Interviewer: How does a nanobody grip a site where acidic side chains, which favor water or a charged partner, lie near hydrophobic ones and exposed backbone? That is the problem on this DsrE family protein.

The target sequence is: MKVAYVISSDNSRKILRDMIIPQLEQGIHGAEVVGMFFVFDNTFMLLEGTEIGERLSALHEKTGMVLLACDQCAIEREIQDRLVSGAAIGCFPILYPTLGSAGAEQIITL

The starting nanobody is: EVQLVESGGGVVQPGGSLRLSCAASGFPIRSRSMYWYRQAAGIERELIARISSIDRLDYVDSVKGRFTISRDNSENTMYLQMNSLRAEDTGLYYCAKLSALYLFGKEFIWGQGTLVTVSS

The predicted pose of the binder on its target:
């Protein structure tokens, strides 16, 4: 099953750091994660040099998983030019065809 | 207004050295991804060197070991030290500031370029 995550809540950081990322690194998550879309303050997770961002970048290199930050959110926070390798900014209209092309069957908001 | 002004280009013999400067204004160069590109006649601009927002350095193979990218945050200036220059290094050298990382590619703000000619 191919899933994508929208990373939108305060709890998303802990869920990613402690559960999803380790599971993906170990190959035990149980779903193929084809993309992640980060909104609001969660966009800071994609900054170069952060633990979460660098682990996601490595997963992107390994699997081709899409890492997308909301462009408006990233620009307001002035981080659109400091994201980890493999991450990009984009908007909802770009998100939908991107996830569709990646074959996402479920989109789960965290 | 964000501006980038290159300088330090010139004519040099093979085996010689040049140091290019990229003076930035309108933003602090500290913690920004900055790039050097070059363009030979009739060819698309090609990436040469990159310094990331956390000072990770990347070079294309053809210049690795000969060119060094660096920056001086107090002078708001990036440098490209070019050693052991070859005829194929001739071209117009541009500095660039990464403006955004879109899915379709990187968006840059460019300087006007400085010409480097390597000839006997």
């Amino acid at each position: 099953m191919k899933v994508a995550y929208v990373i939108s809540s305060d709890n998303s950081r802990k869920i990613l750091r402690d559960m999803i990322i380790p599971q993906l690194e170990q190959g035990i998550h149980g779903a193929e994660v084809v993309g992640m879309f980060f909104v609001f303050d969660n966009t800071f997770m994609l900054l170069e040099g952060t633990e979460i961002g660098e682990r996601l970048s490595a997963l992107h290199e390994k699997t081709g998983m899409v890492l997308l930050a909301c462009d408006q959110c990233a620009i307001e926070r002035e981080i659109q030019d400091r994201l980890v390798s493999g991450a990009a900014i984009g908007c909802f209209p770009i998100l939908y065809p991107t996830l569709g092309s990646a074959g996402a069957e479920q989109i789960i908001t965290l | 207004e964000v501006q980038l002004v290159e300088s330090g280009g010139g004519v040099v013999q093979p085996g010689g050295s040049l140091r290019l400067s990229c003076a930035a204004s309108g933003f602090p160069i500290r913690s920004r991804s900055m790039y050097w590109y070059r363009q030979a006649a009739g060819i698309e601009r090609e990436l040469i060197a990159r310094i990331s927002s956390i000072d990770r350095l990347d070079y294309v193979d053809s210049v690795k070991g000969r060119f060094t990218i660096s920056r001086d945050n107090s002078e708001n200036t990036m440098y490209l030290q070019m050693n052991s220059l070859r005829a194929e290094d001739t071209g117009l050298y541009y500095c660039a500031k990464l403006s955004a990382l879109y899915l379709f590619g990187k968006e840059f703000i460019w300087g006007q370029g400085t010409l480097v000619t390597v000839s006997s």

Designer: Its CDR2 loop faces the target's E48 and E54, while CDR3 runs past the target's Q80 and I89. All structures and binding effects here are a model's presumably reasonable guesses, not measurements. Each variant is compared with the template, the best design so far.

Interviewer: What does S to A at position 53, in CDR2, do?

Designer: Predicted affinity decreases. Serine hydrogen bonds to the target's E48 and rests against its R82. Alanine lacks the hydroxyl, a possible cause, though the variant cannot be placed reliably.

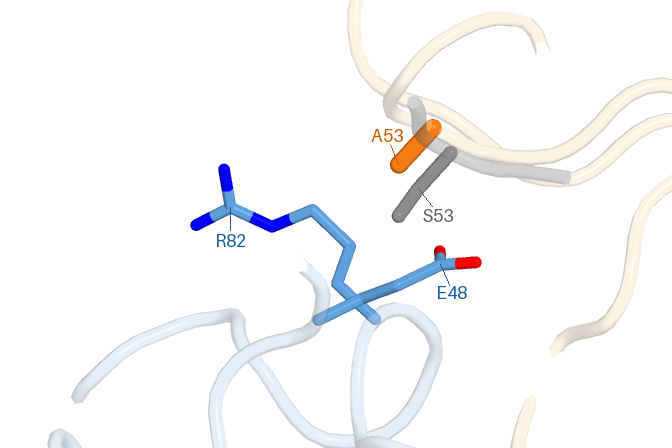
S to A at position 53, with the old side chain gray, the new one orange, and target E48 and R82 blue. These views use one predicted model apiece and draw its polar contacts as dashes; the text follows the consensus of the predictions, so the two can differ.

Interviewer: And S to W at position 53?

Designer: This is predicted to improve binding, and it becomes the template. Tryptophan still hydrogen bonds to target E48, lies against L47, E48 and R82, and bonds to R82's backbone. The binder's S31, S52 and R56 also gain contacts. The large ring probably fills space that serine leaves open.

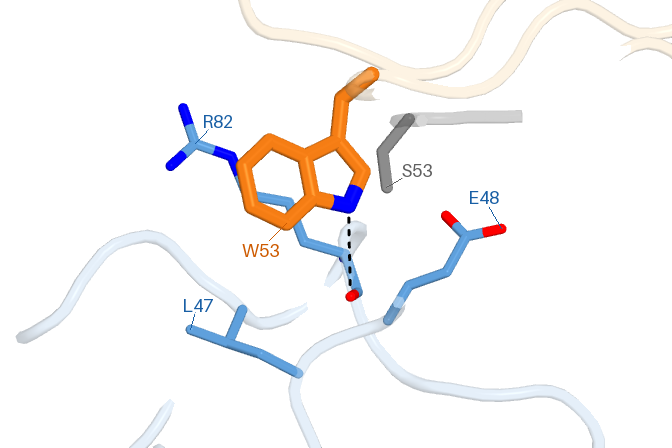
S to W at position 53, with target L47, E48 and R82.

Interviewer: What about W to G at position 53?

Designer: Predicted affinity decreases sharply, and no dependable pose emerges. Glycine presumably cannot replace the ring's packing or hydrogen bonding.

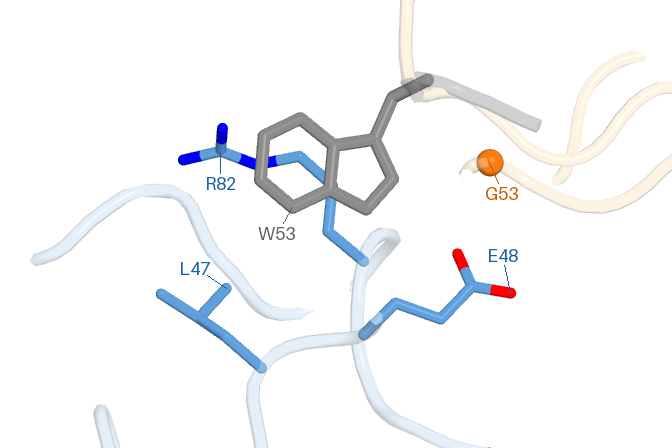
W to G at position 53, with target L47, E48 and R82.

Interviewer: Further along CDR2, R to G at position 56?

Designer: The mutation is predicted to impair binding severely. Arginine forms salt bridges with target E48 and E54. With glycine the binding mode is uncertain, suggesting that this charge pairing anchors the loop.

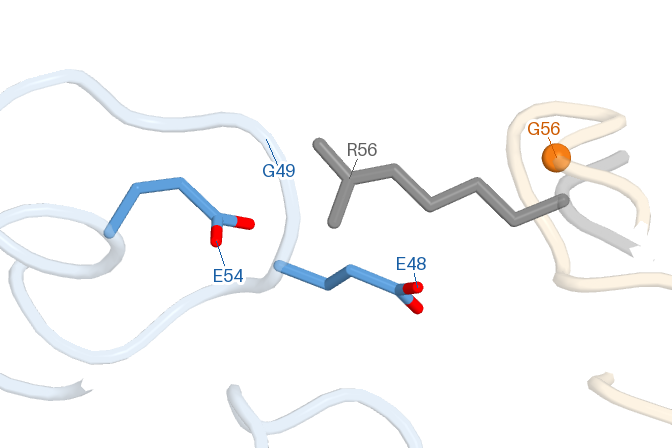
R to G at position 56, with target E48, G49 and E54.

Interviewer: In CDR3, how does L to S at position 101 fare?

Designer: Predicted affinity increases, so S101 joins W53 in the template. Backbone hydrogen bonds to target Q80 and I89 persist, while leucine's contact with target L83 disappears. These contacts do not explain the gain.

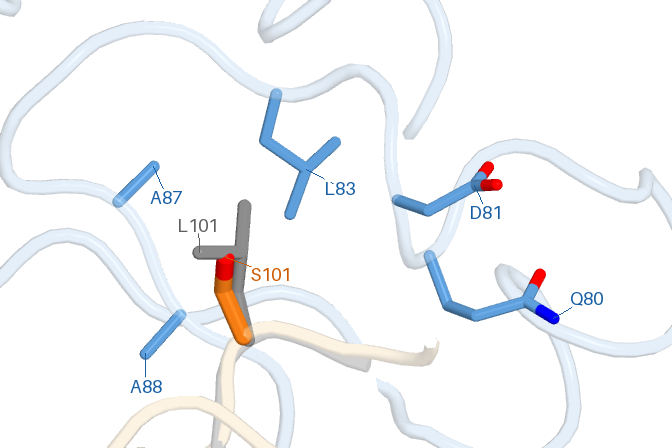
L to S at position 101, with target Q80, D81, L83, A87 and A88.

Interviewer: And S to G at position 101?

Designer: There is a large decrease in predicted affinity, with no trustworthy pose. Serine pairs its backbone with target Q80 and I89. Glycine has the same backbone groups, but its flexibility may make that arrangement harder to hold.

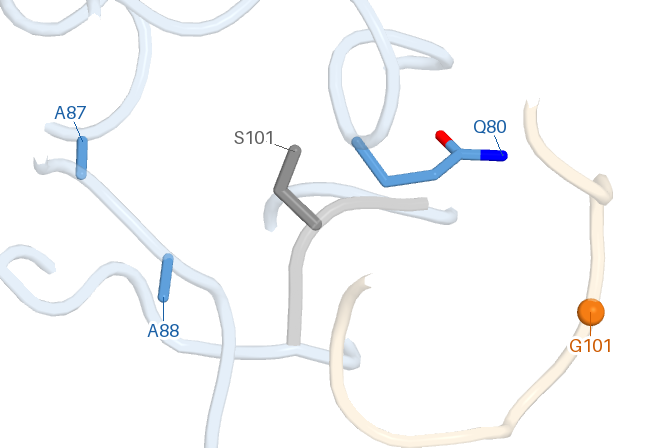
S to G at position 101, overlaid on the template's pose, with target Q80, A87 and A88.

Interviewer: In CDR1, what about S to L at position 31?

Designer: Predicted affinity is essentially unchanged, so the template keeps serine. Either residue bonds to target R82 through its own backbone, which probably makes the side chain secondary.

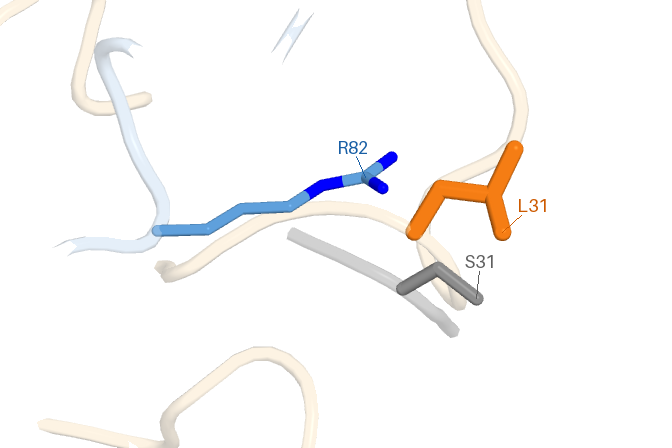
S to L at position 31, with target R82.

Interviewer: What happens with R to D at position 56?

Designer: Predicted affinity decreases greatly. The salt bridges to target E48 and E54 vanish, and aspartate finds no lasting partner. The binder's S31, S52 and W53 lose hydrogen bonds, though its R32, W53 and K97 gain other contacts. An acid seems poorly suited to this acidic patch.

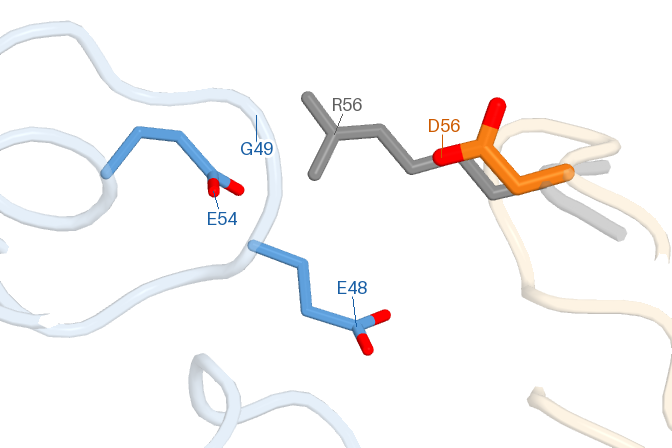
R to D at position 56, with target E48, G49 and E54.

Interviewer: And R to E at position 56?

Designer: It is predicted to impair binding, though less than aspartate or glycine. Glutamate puts negative charge beside target E48 and E54, likely replacing attraction with repulsion. Elsewhere the binder loses hydrogen bonds while gaining packing and a salt bridge. Why the penalty is milder is unclear.

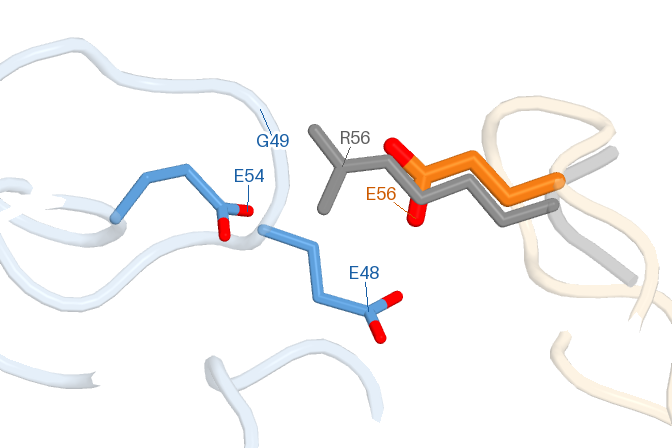
R to E at position 56, with target E48, G49 and E54.

Interviewer: Back in CDR3, L to D at position 103?

Designer: Predicted affinity decreases steeply. Leucine nestles against target L68, A88 and T98, its backbone bonded to I89. The aspartate variant has no reliable placement, plausibly because burying a charge on this largely nonpolar surface is costly.

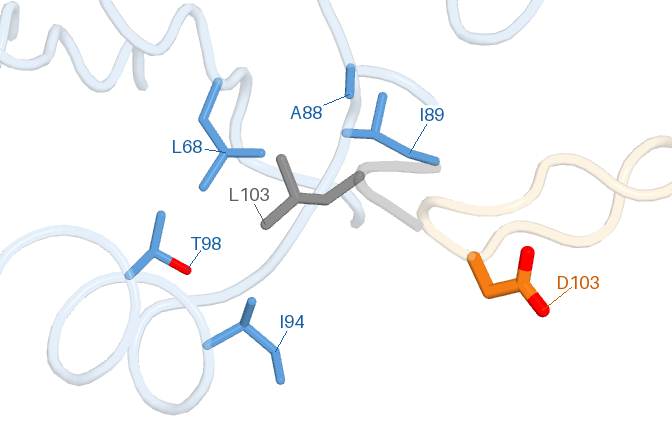
L to D at position 103, overlaid on the template's pose, with target L68, A88, I89, I94 and T98.

Interviewer: Next door, Y to I at position 102?

Designer: Predicted binding stays about level, and tyrosine is retained. Both residues lean on target I89, so the aromatic ring appears dispensable.

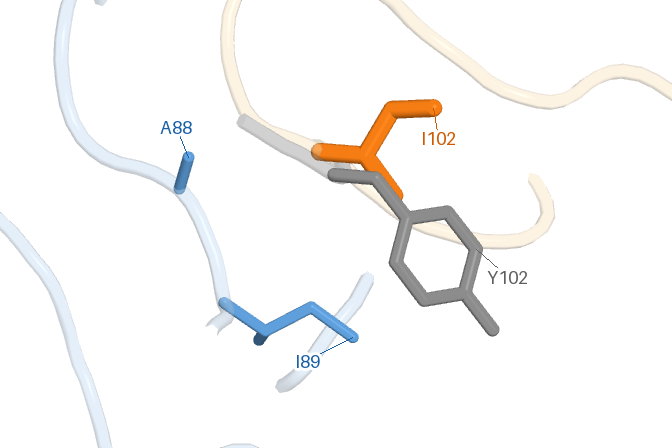
Y to I at position 102, with target A88 and I89.

Interviewer: What does S to D at position 52 do in CDR2?

Designer: It is predicted to impair binding greatly. Serine hydrogen bonds to target E48, whereas aspartate would bring one carboxylate up to another. That repulsion is an inference, since the variant's pose is unresolved.

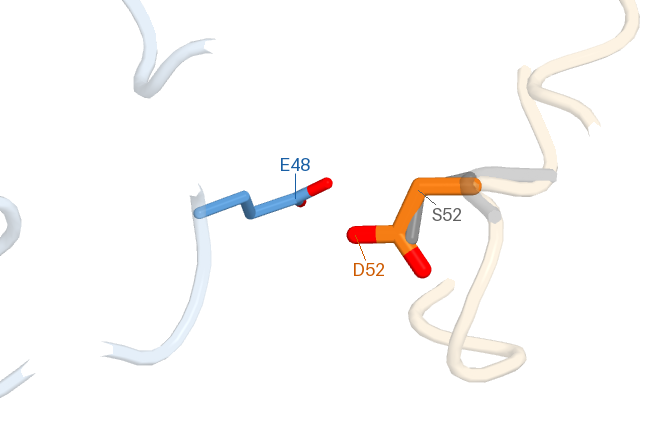
S to D at position 52, overlaid on the template's pose, with target E48.

Interviewer: And S to H at position 99, in CDR3?

Designer: Predicted affinity hardly moves, and the template stands. Both residues only graze target Q80 and D81. The binder's K97 gains a salt bridge to D81, without evident benefit.

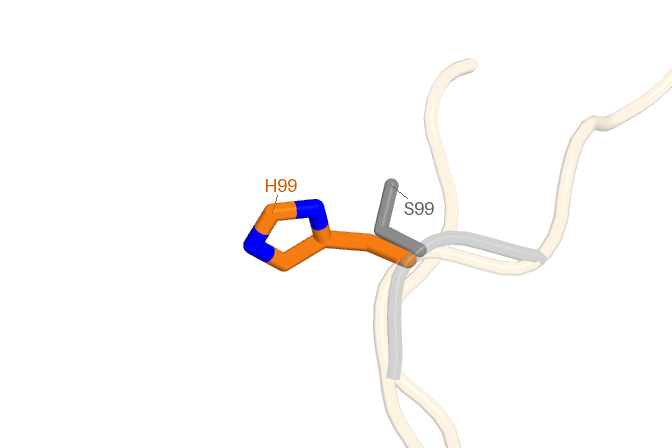
S to H at position 99, with no target residue near enough to draw.

Interviewer: How about Y to M at position 102?

Designer: The prediction is about the same affinity, so tyrosine stays. Methionine preserves the contact with target I89, although the binder's L103 loses touch with target A88. Several hydrophobic shapes seem acceptable here.

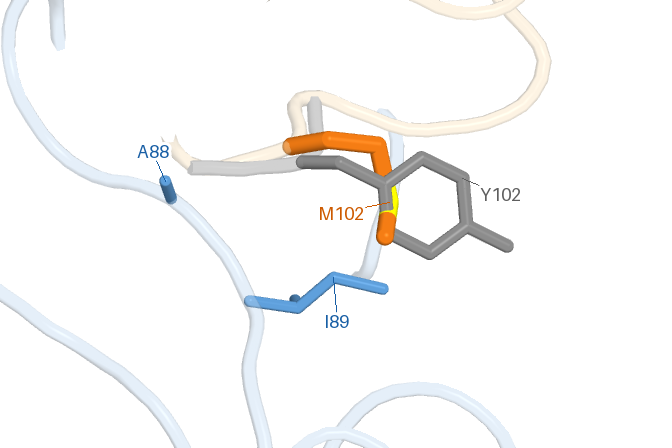
Y to M at position 102, with target A88 and I89.

Interviewer: In CDR1, S to A at position 33?

Designer: It has no appreciable effect on predicted binding and is not carried forward. Either residue merely brushes target D81. The binder's W53 and K97 gain contacts while its S101 loses a hydrogen bond, changes that may offset each other.

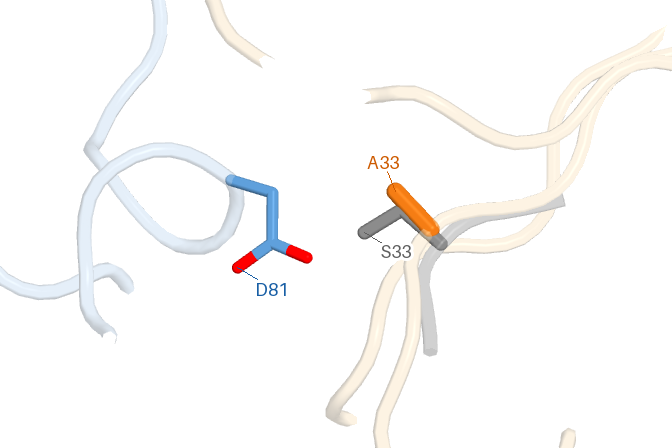
S to A at position 33, with target D81.

Interviewer: What about A to T at position 100, in CDR3?

Designer: Predicted affinity decreases. Alanine sits against target Q80, while threonine meets I89 instead. The binder's S101 loses its backbone bond to Q80, and its K97 gains a salt bridge to target D81. The branched side chain may shift the loop unfavorably, but the same bond is lost without penalty in the position 33 variant.

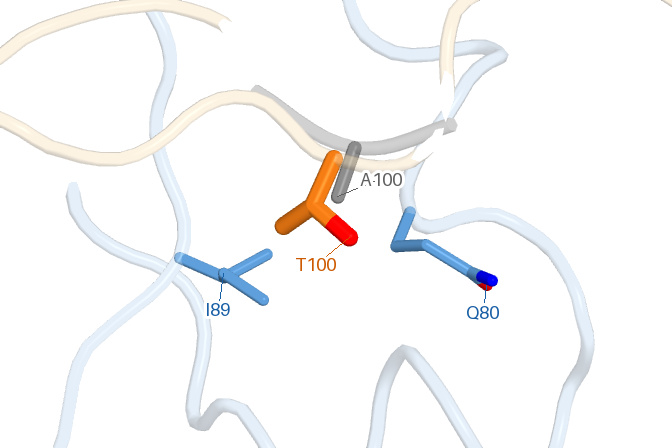
A to T at position 100, with target Q80 and I89.

Interviewer: And S to L at position 99?

Designer: Predicted affinity increases, and this variant becomes the template. Like serine, leucine scarcely reaches target Q80 and D81. The binder's A100 gains packing against target I89, while its S101 loses the backbone bond to Q80. Leucine might settle the loop in a way histidine does not, but its direct contacts offer no explanation.

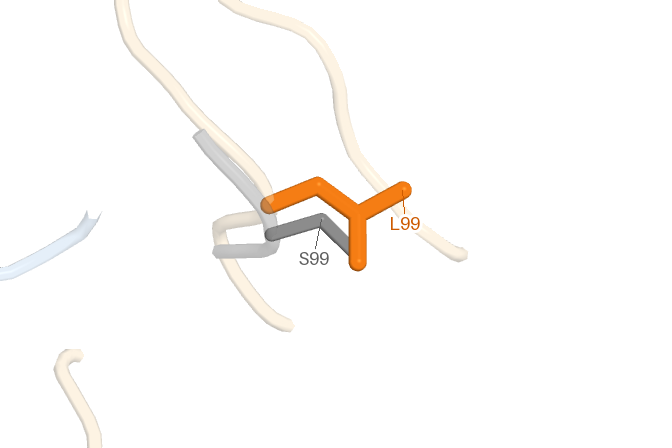
S to L at position 99, with no target residue near enough to draw.

Interviewer: Which design comes out best overall?

Designer: The one carrying W53, L99 and S101. Its predicted affinity is far above the starting nanobody's, with moderate confidence in the modelled interface.

Its sequence is: EVQLVESGGGVVQPGGSLRLSCAASGFPIRSRSMYWYRQAAGIERELIARISWIDRLDYVDSVKGRFTISRDNSENTMYLQMNSLRAEDTGLYYCAKLLASYLFGKEFIWGQGTLVTVSS

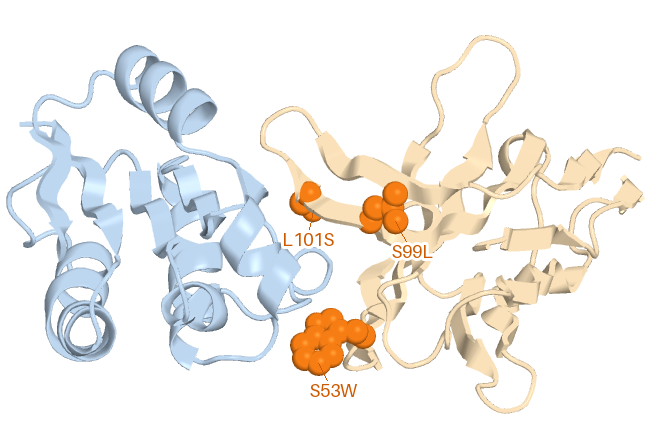
The whole final complex, with the target pale blue, the binder pale orange, and side chains that differ from the start as orange spheres.

Interviewer: So what does this target want from a binder?

Designer: Around the target's E48 and E54, the predictions favor positive charge and hydrogen bond donors, supplied by the binder's R56, S52 and W53, whose large ring also covers target L47 and R82. The binder's R50 and R32 pair with target E48 and D81 respectively, though no variant tests them.

In CDR3, they favor leucine at 103 against target L68, A88 and T98, and a hydrophobic side chain at 102 against target I89. They prefer alanine to threonine at 100, serine at 101 with its backbone paired to that same I89, and leucine at 99, perhaps for an indirect reason. They argue against acids at binder positions 52, 56 and 103, and against glycine at 53, 56 and 101.